Student: The target is the putative glutathione-independent glyoxalase hsp3105 from Schizosaccharomyces pombe: MDERHEAAGETSEKPKVLFLLNSYYGPFYDDGDNTGVNVVDLYEAFKVFEENGFDIVIASDTGDYGFDDKSFRDPAIVDETQSIFSNPDCSLMKKLKNIARLDRLNPSDYVIVYIPGGYGCSFDFPHAKVVQDFLYRFYETKGIICAVAQANIALAYTTNSDGQALCTNRRVTGCTWKDEVQNGVLNVMNRLNFYSFGHIAENIGAIFESPPVYVEDPFIVEDGQLFTGSNTNSAKGVAMEAVRAVLNYDG

The starting binder is a nanobody, numbered sequentially along its chain: QVQLQESGGGLVQTGGSLRLSCKASGRTVSELDFAWSRQAPGKQREFVASIFRENDETYYSGSVKGRFTVSRDNAKETVYLQMNDLKPEDSAVYYCAAYDFLDDPRWGLATEYWGRGTQVTVSS

Folding the sequences together gives this model.
Amino acid sequence: MDERHEAAGETSEKPKVLFLLNSYYGPFYDDGDNTGVNVVDLYEAFKVFEENGFDIVIASDTGDYGFDDKSFRDPAIVDETQSIFSNPDCSLMKKLKNIARLDRLNPSDYVIVYIPGGYGCSFDFPHAKVVQDFLYRFYETKGIICAVAQANIALAYTTNSDGQALCTNRRVTGCTWKDEVQNGVLNVMNRLNFYSFGHIAENIGAIFESPPVYVEDPFIVEDGQLFTGSNTNSAKGVAMEAVRAVLNYDG
Amino acid sequence: QVQLQESGGGLVQTGGSLRLSCKASGRTVSELDFAWSRQAPGKQREFVASIFRENDETYYSGSVKGRFTVSRDNAKETVYLQMNDLKPEDSAVYYCAAYDFLDDPRWGLATEYWGRGTQVTVSS
Repeated sequence: MDERHEAAGETSEKPKVLFLLNSYYGPFYDDGDNTGVNVVDLYEAFKVFEENGFDIVIASDTGDYGFDDKSFRDPAIVDETQSIFSNPDCSLMKKLKNIARLDRLNPSDYVIVYIPGGYGCSFDFPHAKVVQDFLYRFYETKGIICAVAQANIALAYTTNSDGQALCTNRRVTGCTWKDEVQNGVLNVMNRLNFYSFGHIAENIGAIFESPPVYVEDPFIVEDGQLFTGSNTNSAKGVAMEAVRAVLNYDG
Repeated sequence: QVQLQESGGGLVQTGGSLRLSCKASGRTVSELDFAWSRQAPGKQREFVASIFRENDETYYSGSVKGRFTVSRDNAKETVYLQMNDLKPEDSAVYYCAAYDFLDDPRWGLATEYWGRGTQVTVSS
């Protein structure tokens, strides 16, 4: 596909988005709950891409995943997640039955990579070489990388050909240690030696932008190929801006 | 060691106001970051508001938007939660927490201090 000609916006092929999940599901919270993929980050973005006619592929490094227990019980979405997961024939559940392994996918097949958050990202992404290689190759295709909350760490651990992180010298947002205080996970993060994205961003020279007063308010930063959201409620907006960028060629 | 004591809870009617206080001893309030959380029976503890020593930045749960204000008075060694336009769903035990990063250089365990909580009951 010639990128100059995508400005027409009406191709015979559906644009493809890759949902890239972290591969961790396991112990984290002091009360015994597990962490993994944030289900709200996934579901809100999935609705946006599906409603806009995207072909959606879901993958992880290992083909394994699990949902963060606390995100699965979020009162803002608990009725919707229960409804969705009680319907095995809906499009989301069909795709979640058998997600793809990332090493079997071609980055050039996708126009967007969307990375949902969850504290599983801290276990997985810092050393997930397959993920890092995929994101680097995808970045070289000029595609859009979307990441929300904890997922933004992937932008810090993926380096370009010059050895710089993808987000070095780029405007980004994401979770900070203040979110860890607010979410009650500061002790666990420190005990595991997990750094917040905000801390990592400062160390690698990213231009970090702080979210506003209300912790649930969406906050989104776009800089070139990088579309970042600070929190779960940013997931819908990040997806919508990525859709607009792909379908709106006026630049 | 930091000790925290909450006060100011009680029974109030819907639409009323309360001001919670969290008095700190052992360290100065200006050296710590603070958060208010609450827990209703049978529910998980949830975040309400935070105030950070850097520029006195404040953050709030959307559930208290426009109704609650967190503040700090360093001279009195006290953090406040002003709660206005109270609703029955605000009924909970409210906890004050303090976070000391000087004992935790972000490479080890955080030092967290918790108060015992104060009950707020909002009648219909």

Where does it sit?

Tutor: It covers helical target residues, including W177, K178, Q182 and N190, and a loop around V213 to V215. CDR3 mainly faces the helices, the framework mainly faces the loop, and CDR2 bridges them. All structures and outcomes here are predictions, and real binding may differ.

Student: Describe the change in predicted affinity from L102K with L109F, both in CDR3.

Tutor: Predicted affinity rises, and this mutant becomes the incumbent, our best so far. L109 only grazes the target's N190, whereas the broader phenylalanine rests against it. Position 102 has no stable contact either way. The added packing may explain the gain, but the substitutions are not separated.

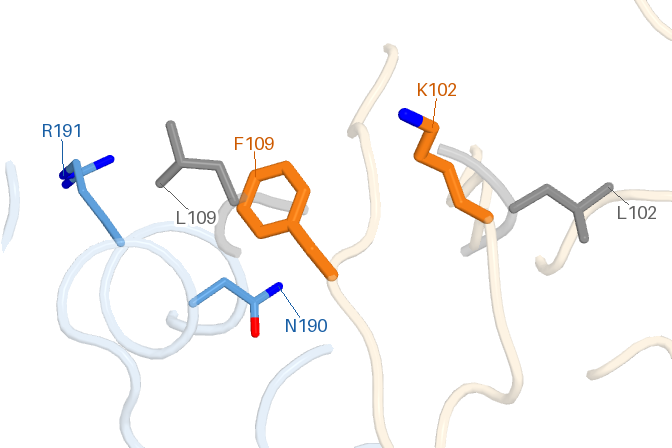
L109F and L102K near target N190 and R191, with old side chains gray, new ones orange and target residues blue. In every panel, a dashed line is a polar contact in that particular model; only those that persist from model to model count as bonds in the text.

Student: Is the mutant with F52H in CDR2 and W107Q in CDR3 predicted to bind more weakly or strongly than the incumbent?

Tutor: Much more weakly, most likely, with no reliable pose predicted. F52 lies against the target's W177 and K178, and W107 now lies against its H199. Both replacements are smaller and more polar, so they may cover those surfaces poorly.

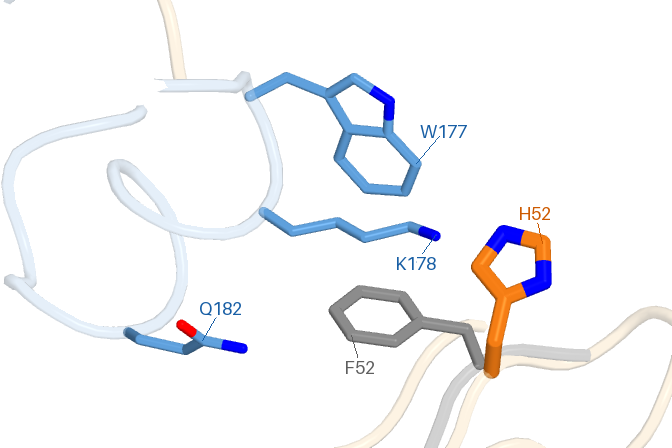
F52H with target W177, K178 and Q182.

Student: Does N55D in CDR2 with W107F help or hurt?

Tutor: Neither, by prediction, so the incumbent stays. Position 55 makes no lasting contact before or after, and F107 meets the target's H199 as tryptophan does. A smaller aromatic ring seems sufficient there.

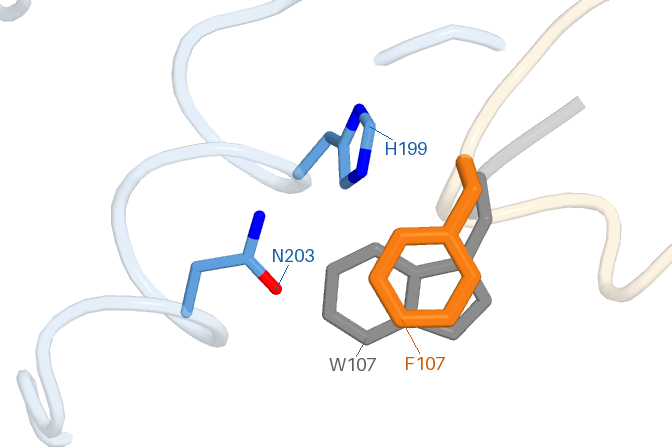
W107F with target H199 and N203.

Student: What would you expect from D33G in CDR1 with R106N in CDR3?

Tutor: Expect far weaker binding, with no dependable pose. D33 only brushes the target's W177, but R106 packs against it and forms a salt bridge with target E202. Asparagine lacks arginine's charge and reach, while glycine could also loosen CDR1.

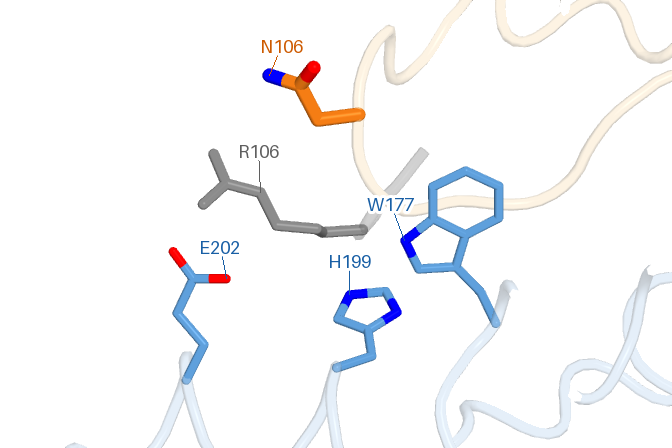
R106N with target W177, H199 and E202.

Student: How does predicted affinity change with F52K and F109W?

Tutor: It falls sharply, and the placement becomes uncertain. Lysine replaces the ring against the target's W177 and K178, bringing like charges together, while tryptophan adds bulk where F109 meets target N190. Repulsion or crowding could be responsible.

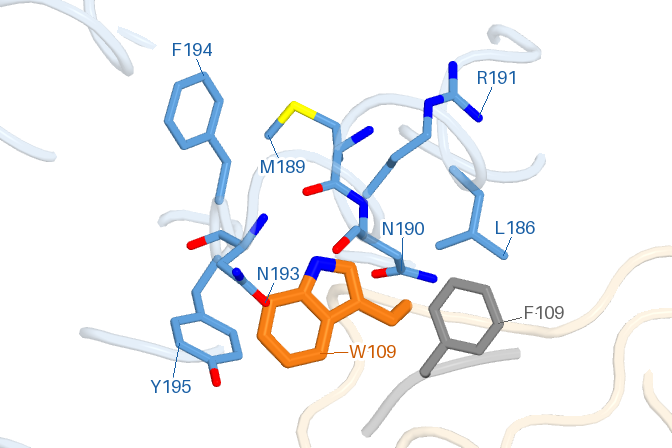
F109W with target L186, N190, R191 and Y195.

Student: Is the mutant with S50W and Y59F in CDR2, plus F109D, predicted to bind more weakly or strongly?

Tutor: Far more weakly, most likely, with no convincing pose in the prediction. S50 hydrogen-bonds to the target's Q182, where tryptophan may not fit. Y59, which lies across target K178, P212, V213 and V215, loses its hydroxyl, and the ring against target N190 becomes a short acid. Any of these could contribute.

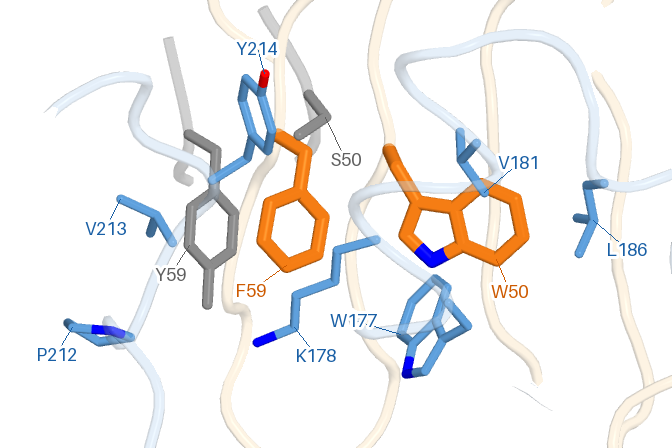
Y59F and S50W with target W177, K178, V181 and V213.

Student: Does F52W with R106N help or hurt?

Tutor: It hurts predicted binding. W52 keeps the target's K178 but trades W177 for V181. N106 gives up W177 and the E202 salt bridge, merely skimming target H199 and N203. Elsewhere, binder S50 loses its bond to Q182, binder K65 its salt bridge to D217, and binder P105 its packing on W177. The loosening apparently spreads beyond the substitutions.

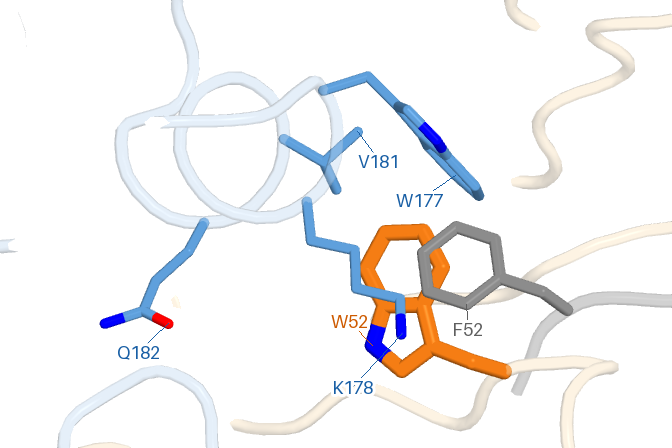
F52W with target W177, K178, V181 and Q182.

Student: What would you expect from T58F in CDR2, with W107F and F109L?

Tutor: Expect stronger binding, probably, and this becomes the incumbent, with K102 carried along. F58 packs against the target's V213, which threonine hardly reaches, a good hydrophobic match. F107 meets target Y195 instead of H199, and the restored L109 lies along target N187, N190 and R191.

Binder S50 gains packing on Q182 and binder P105 a backbone hydrogen bond to N190, although binder Y60 loses packing on V213 and binder E112 its bond to N187. Leucine fits more closely than at the start, so its value seems to depend on its neighbours. No substitution earns the credit alone.

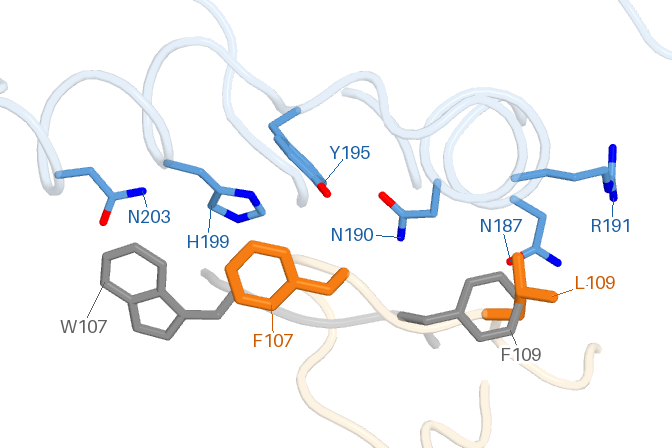
F109L and W107F with target N187, N190, R191, Y195 and H199.

Student: Describe the change in predicted affinity from F52H with G108R in CDR3.

Tutor: Predicted affinity drops steeply, leaving no trustworthy pose. F52 now covers the target's W177, K178 and V181, and G108 bonds through its backbone to target N190. Histidine is less suited to that nonpolar surface, and arginine may obstruct the close approach glycine allows.

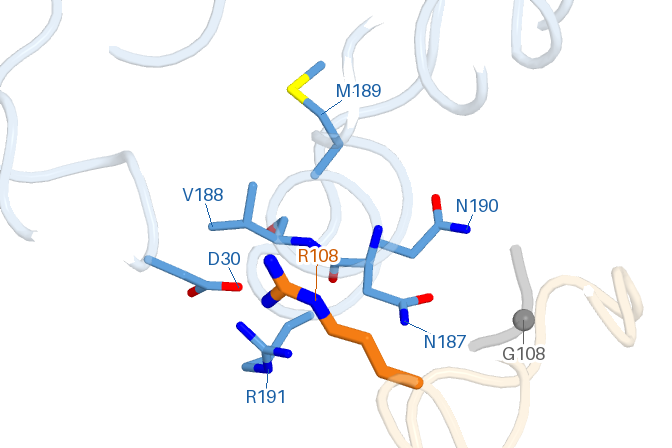
G108R with target N187, N190 and R191.

Student: Is the mutant with P105L and R106T, both in CDR3, predicted to bind more weakly or strongly?

Tutor: More weakly, by prediction. Both replacements just graze the target's Y195. Gone are their contacts with target W177 and H199, the backbone bond to N190 and the salt bridge to E202. CDR2 also loses packing on target V181 and Q182. Binder Y59 gains P212 and binder Y99 gains L186, apparently too little to compensate.

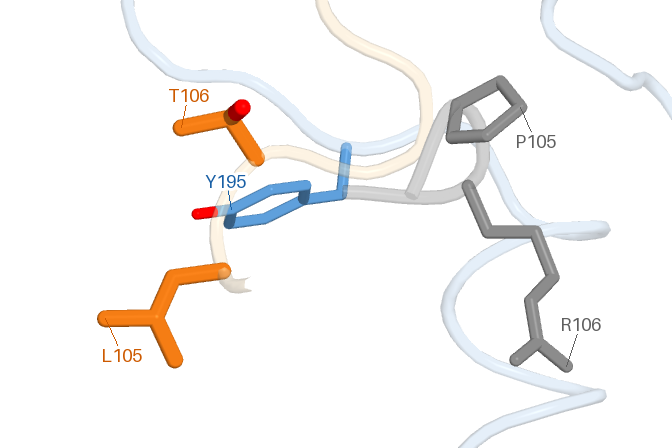
R106T and P105L with target Y195.

Student: Does S50R, with F101E and F107L in CDR3, help or hurt?

Tutor: It hurts badly in the prediction, and no pose is credible. Arginine replaces the compact serine at the target's Q182, glutamate puts charge where F101 covers target W177 and L186, and leucine removes the ring against target Y195. Burying those charges could be costly.

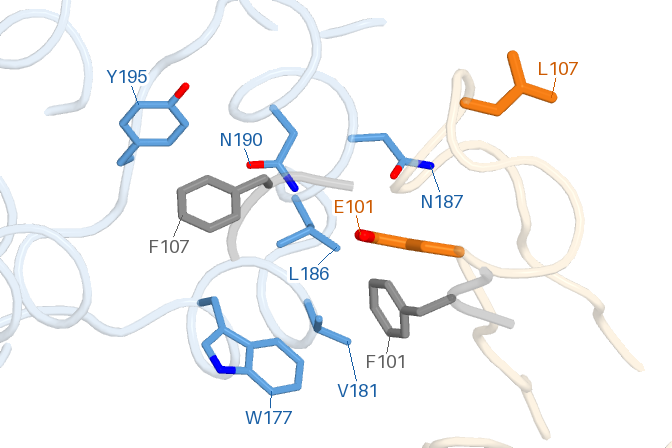
F101E and F107L with target W177, L186 and Y195.

Student: What would you expect from D33I with S50Q?

Tutor: Expect much weaker binding, with the placement unresolved. Glutamine can hydrogen-bond, but may be too long to meet the target's Q182 as serine does. D33 has only a glancing contact with target W177, yet both mutants replacing it fare badly, so a role in shaping the binder remains possible.

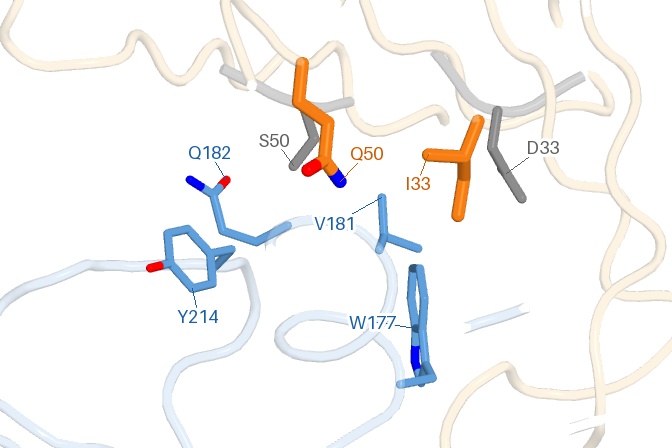
S50Q and D33I with target W177, V181 and Q182.

Student: How does predicted affinity change with F52W and P105I?

Tutor: It falls. W52 keeps the target's K178 and V181 but again loses W177. I105 meets target H199, giving up proline's W177 packing and backbone bond to N190. Binder S50 parts from Q182 and binder K65 from D217, though binder Y99 gains L186. Losing hold of W177 from both loops plausibly matters.

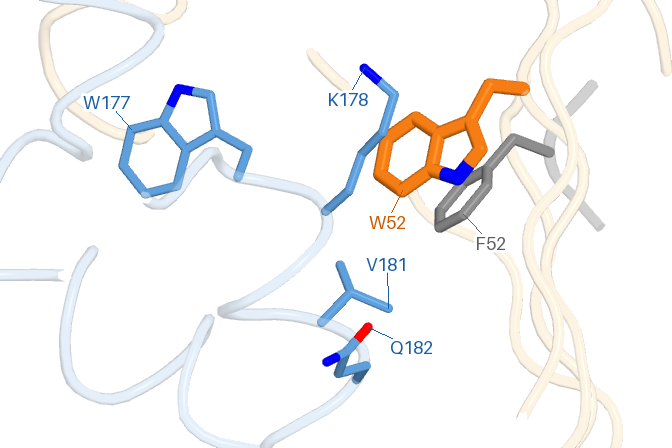
F52W with target W177, K178, V181 and Q182.

Student: Is the mutant with S50Y and L109M predicted to bind more weakly or strongly?

Tutor: Far more weakly, most likely, and the modelled pose is unreliable. Tyrosine keeps a hydroxyl but holds it much farther out than the serine bonded to the target's Q182. Methionine is more flexible than the leucine along target N187, N190 and R191. I suspect crowding at 50, though this pairing cannot prove it.

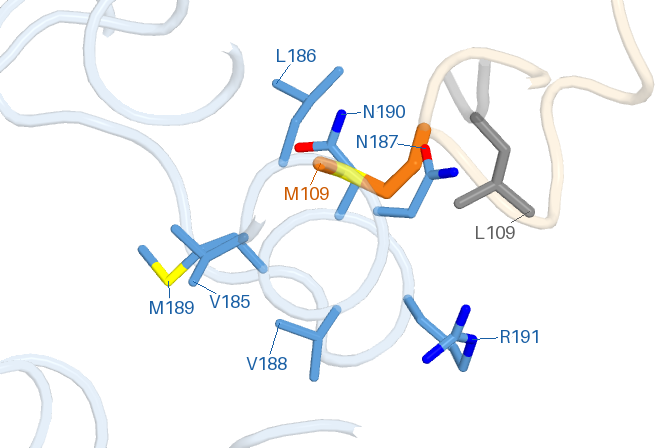
L109M with target L186, N187, N190 and R191.

Student: Do F58V, P105Y and G108F together help or hurt?

Tutor: They hurt predicted binding greatly. V58 scarcely reaches the target's V213. Y105 still meets target W177, but both 105 and 108 lose their backbone bonds to target N190, and F108 only skims target Y195 and H199. Binder E112 gains packing on N187, while binder S50, Y59 and K65 each lose a contact. The large rings may distort CDR3.

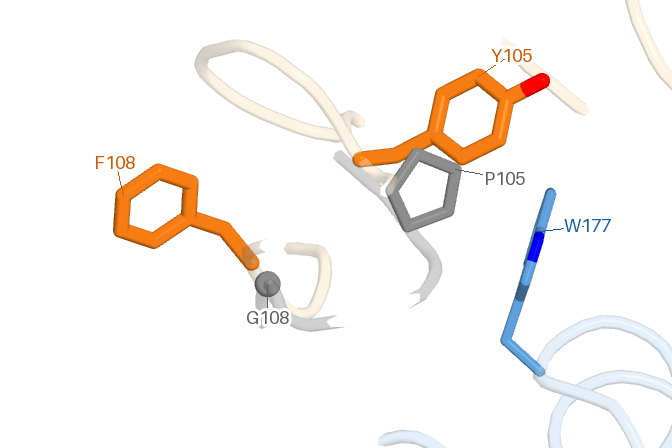
G108F and P105Y with target W177.

Student: What would you expect from G108P with L109I?

Tutor: Expect weaker binding, likely. P108 packs against the target's Y195 and H199 but loses glycine's bond to N190; proline has no backbone NH and restricts the turn. I109 keeps only N190 of leucine's partners. Binder A110 gains a backbone bond to N190, and Y59 and Y99 add packing, but binder S50 loses packing on Q182, P105 leaves W177 and K65 loses its salt bridge. The loop seems to settle less favorably.

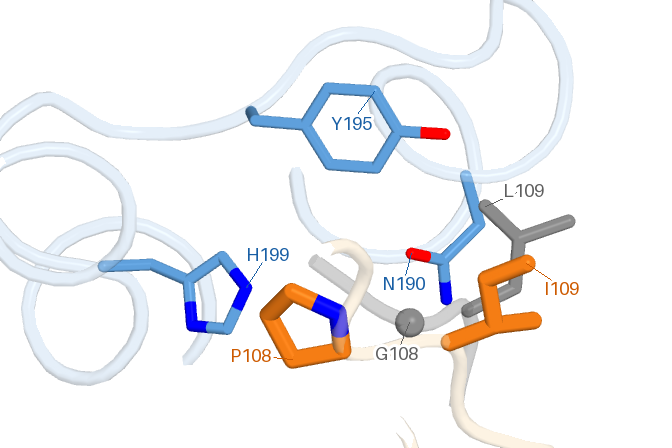
G108P and L109I with target N190, Y195 and H199.

Student: Which design is best overall?

Tutor: The incumbent, which differs from the start by T58F, L102K and W107F. It is predicted to bind far better, with a confidently modelled interface: QVQLQESGGGLVQTGGSLRLSCKASGRTVSELDFAWSRQAPGKQREFVASIFRENDEFYYSGSVKGRFTVSRDNAKETVYLQMNDLKPEDSAVYYCAAYDFKDDPRFGLATEYWGRGTQVTVSS

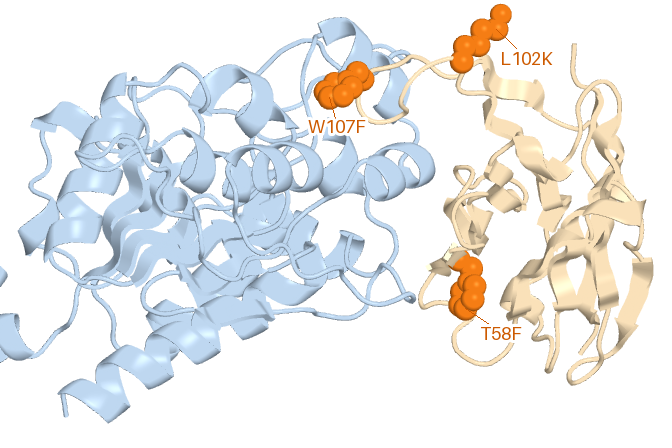
The final complex, with the target pale blue, the binder pale orange and side chains differing from the start as orange spheres.

Student: What does this target want from a binder?

Tutor: The predictions favor covering the target's W177 and its neighbours with phenylalanines at binder positions 52 and 101, alongside P105 and R106. They favor complementary charges: binder R106, E57 and K65 opposite target E202, K178 and D217. Position 50 appears to need a small hydrogen-bonding side chain for target Q182.

Around target N190, they favor the backbone bonds of P105 and G108, followed by leucine or phenylalanine at 109, depending on context, and an aromatic at 107 facing Y195 or H199. At the target's loop, F58 and Y59 cover V213, while binder Y60 pairs backbone to backbone with V213 and V215.

They disfavor enlarging 50 or 108, replacing F52, P105 or R106, and putting charge against the nonpolar patch. Since every mutant combines substitutions, these preferences remain inferences.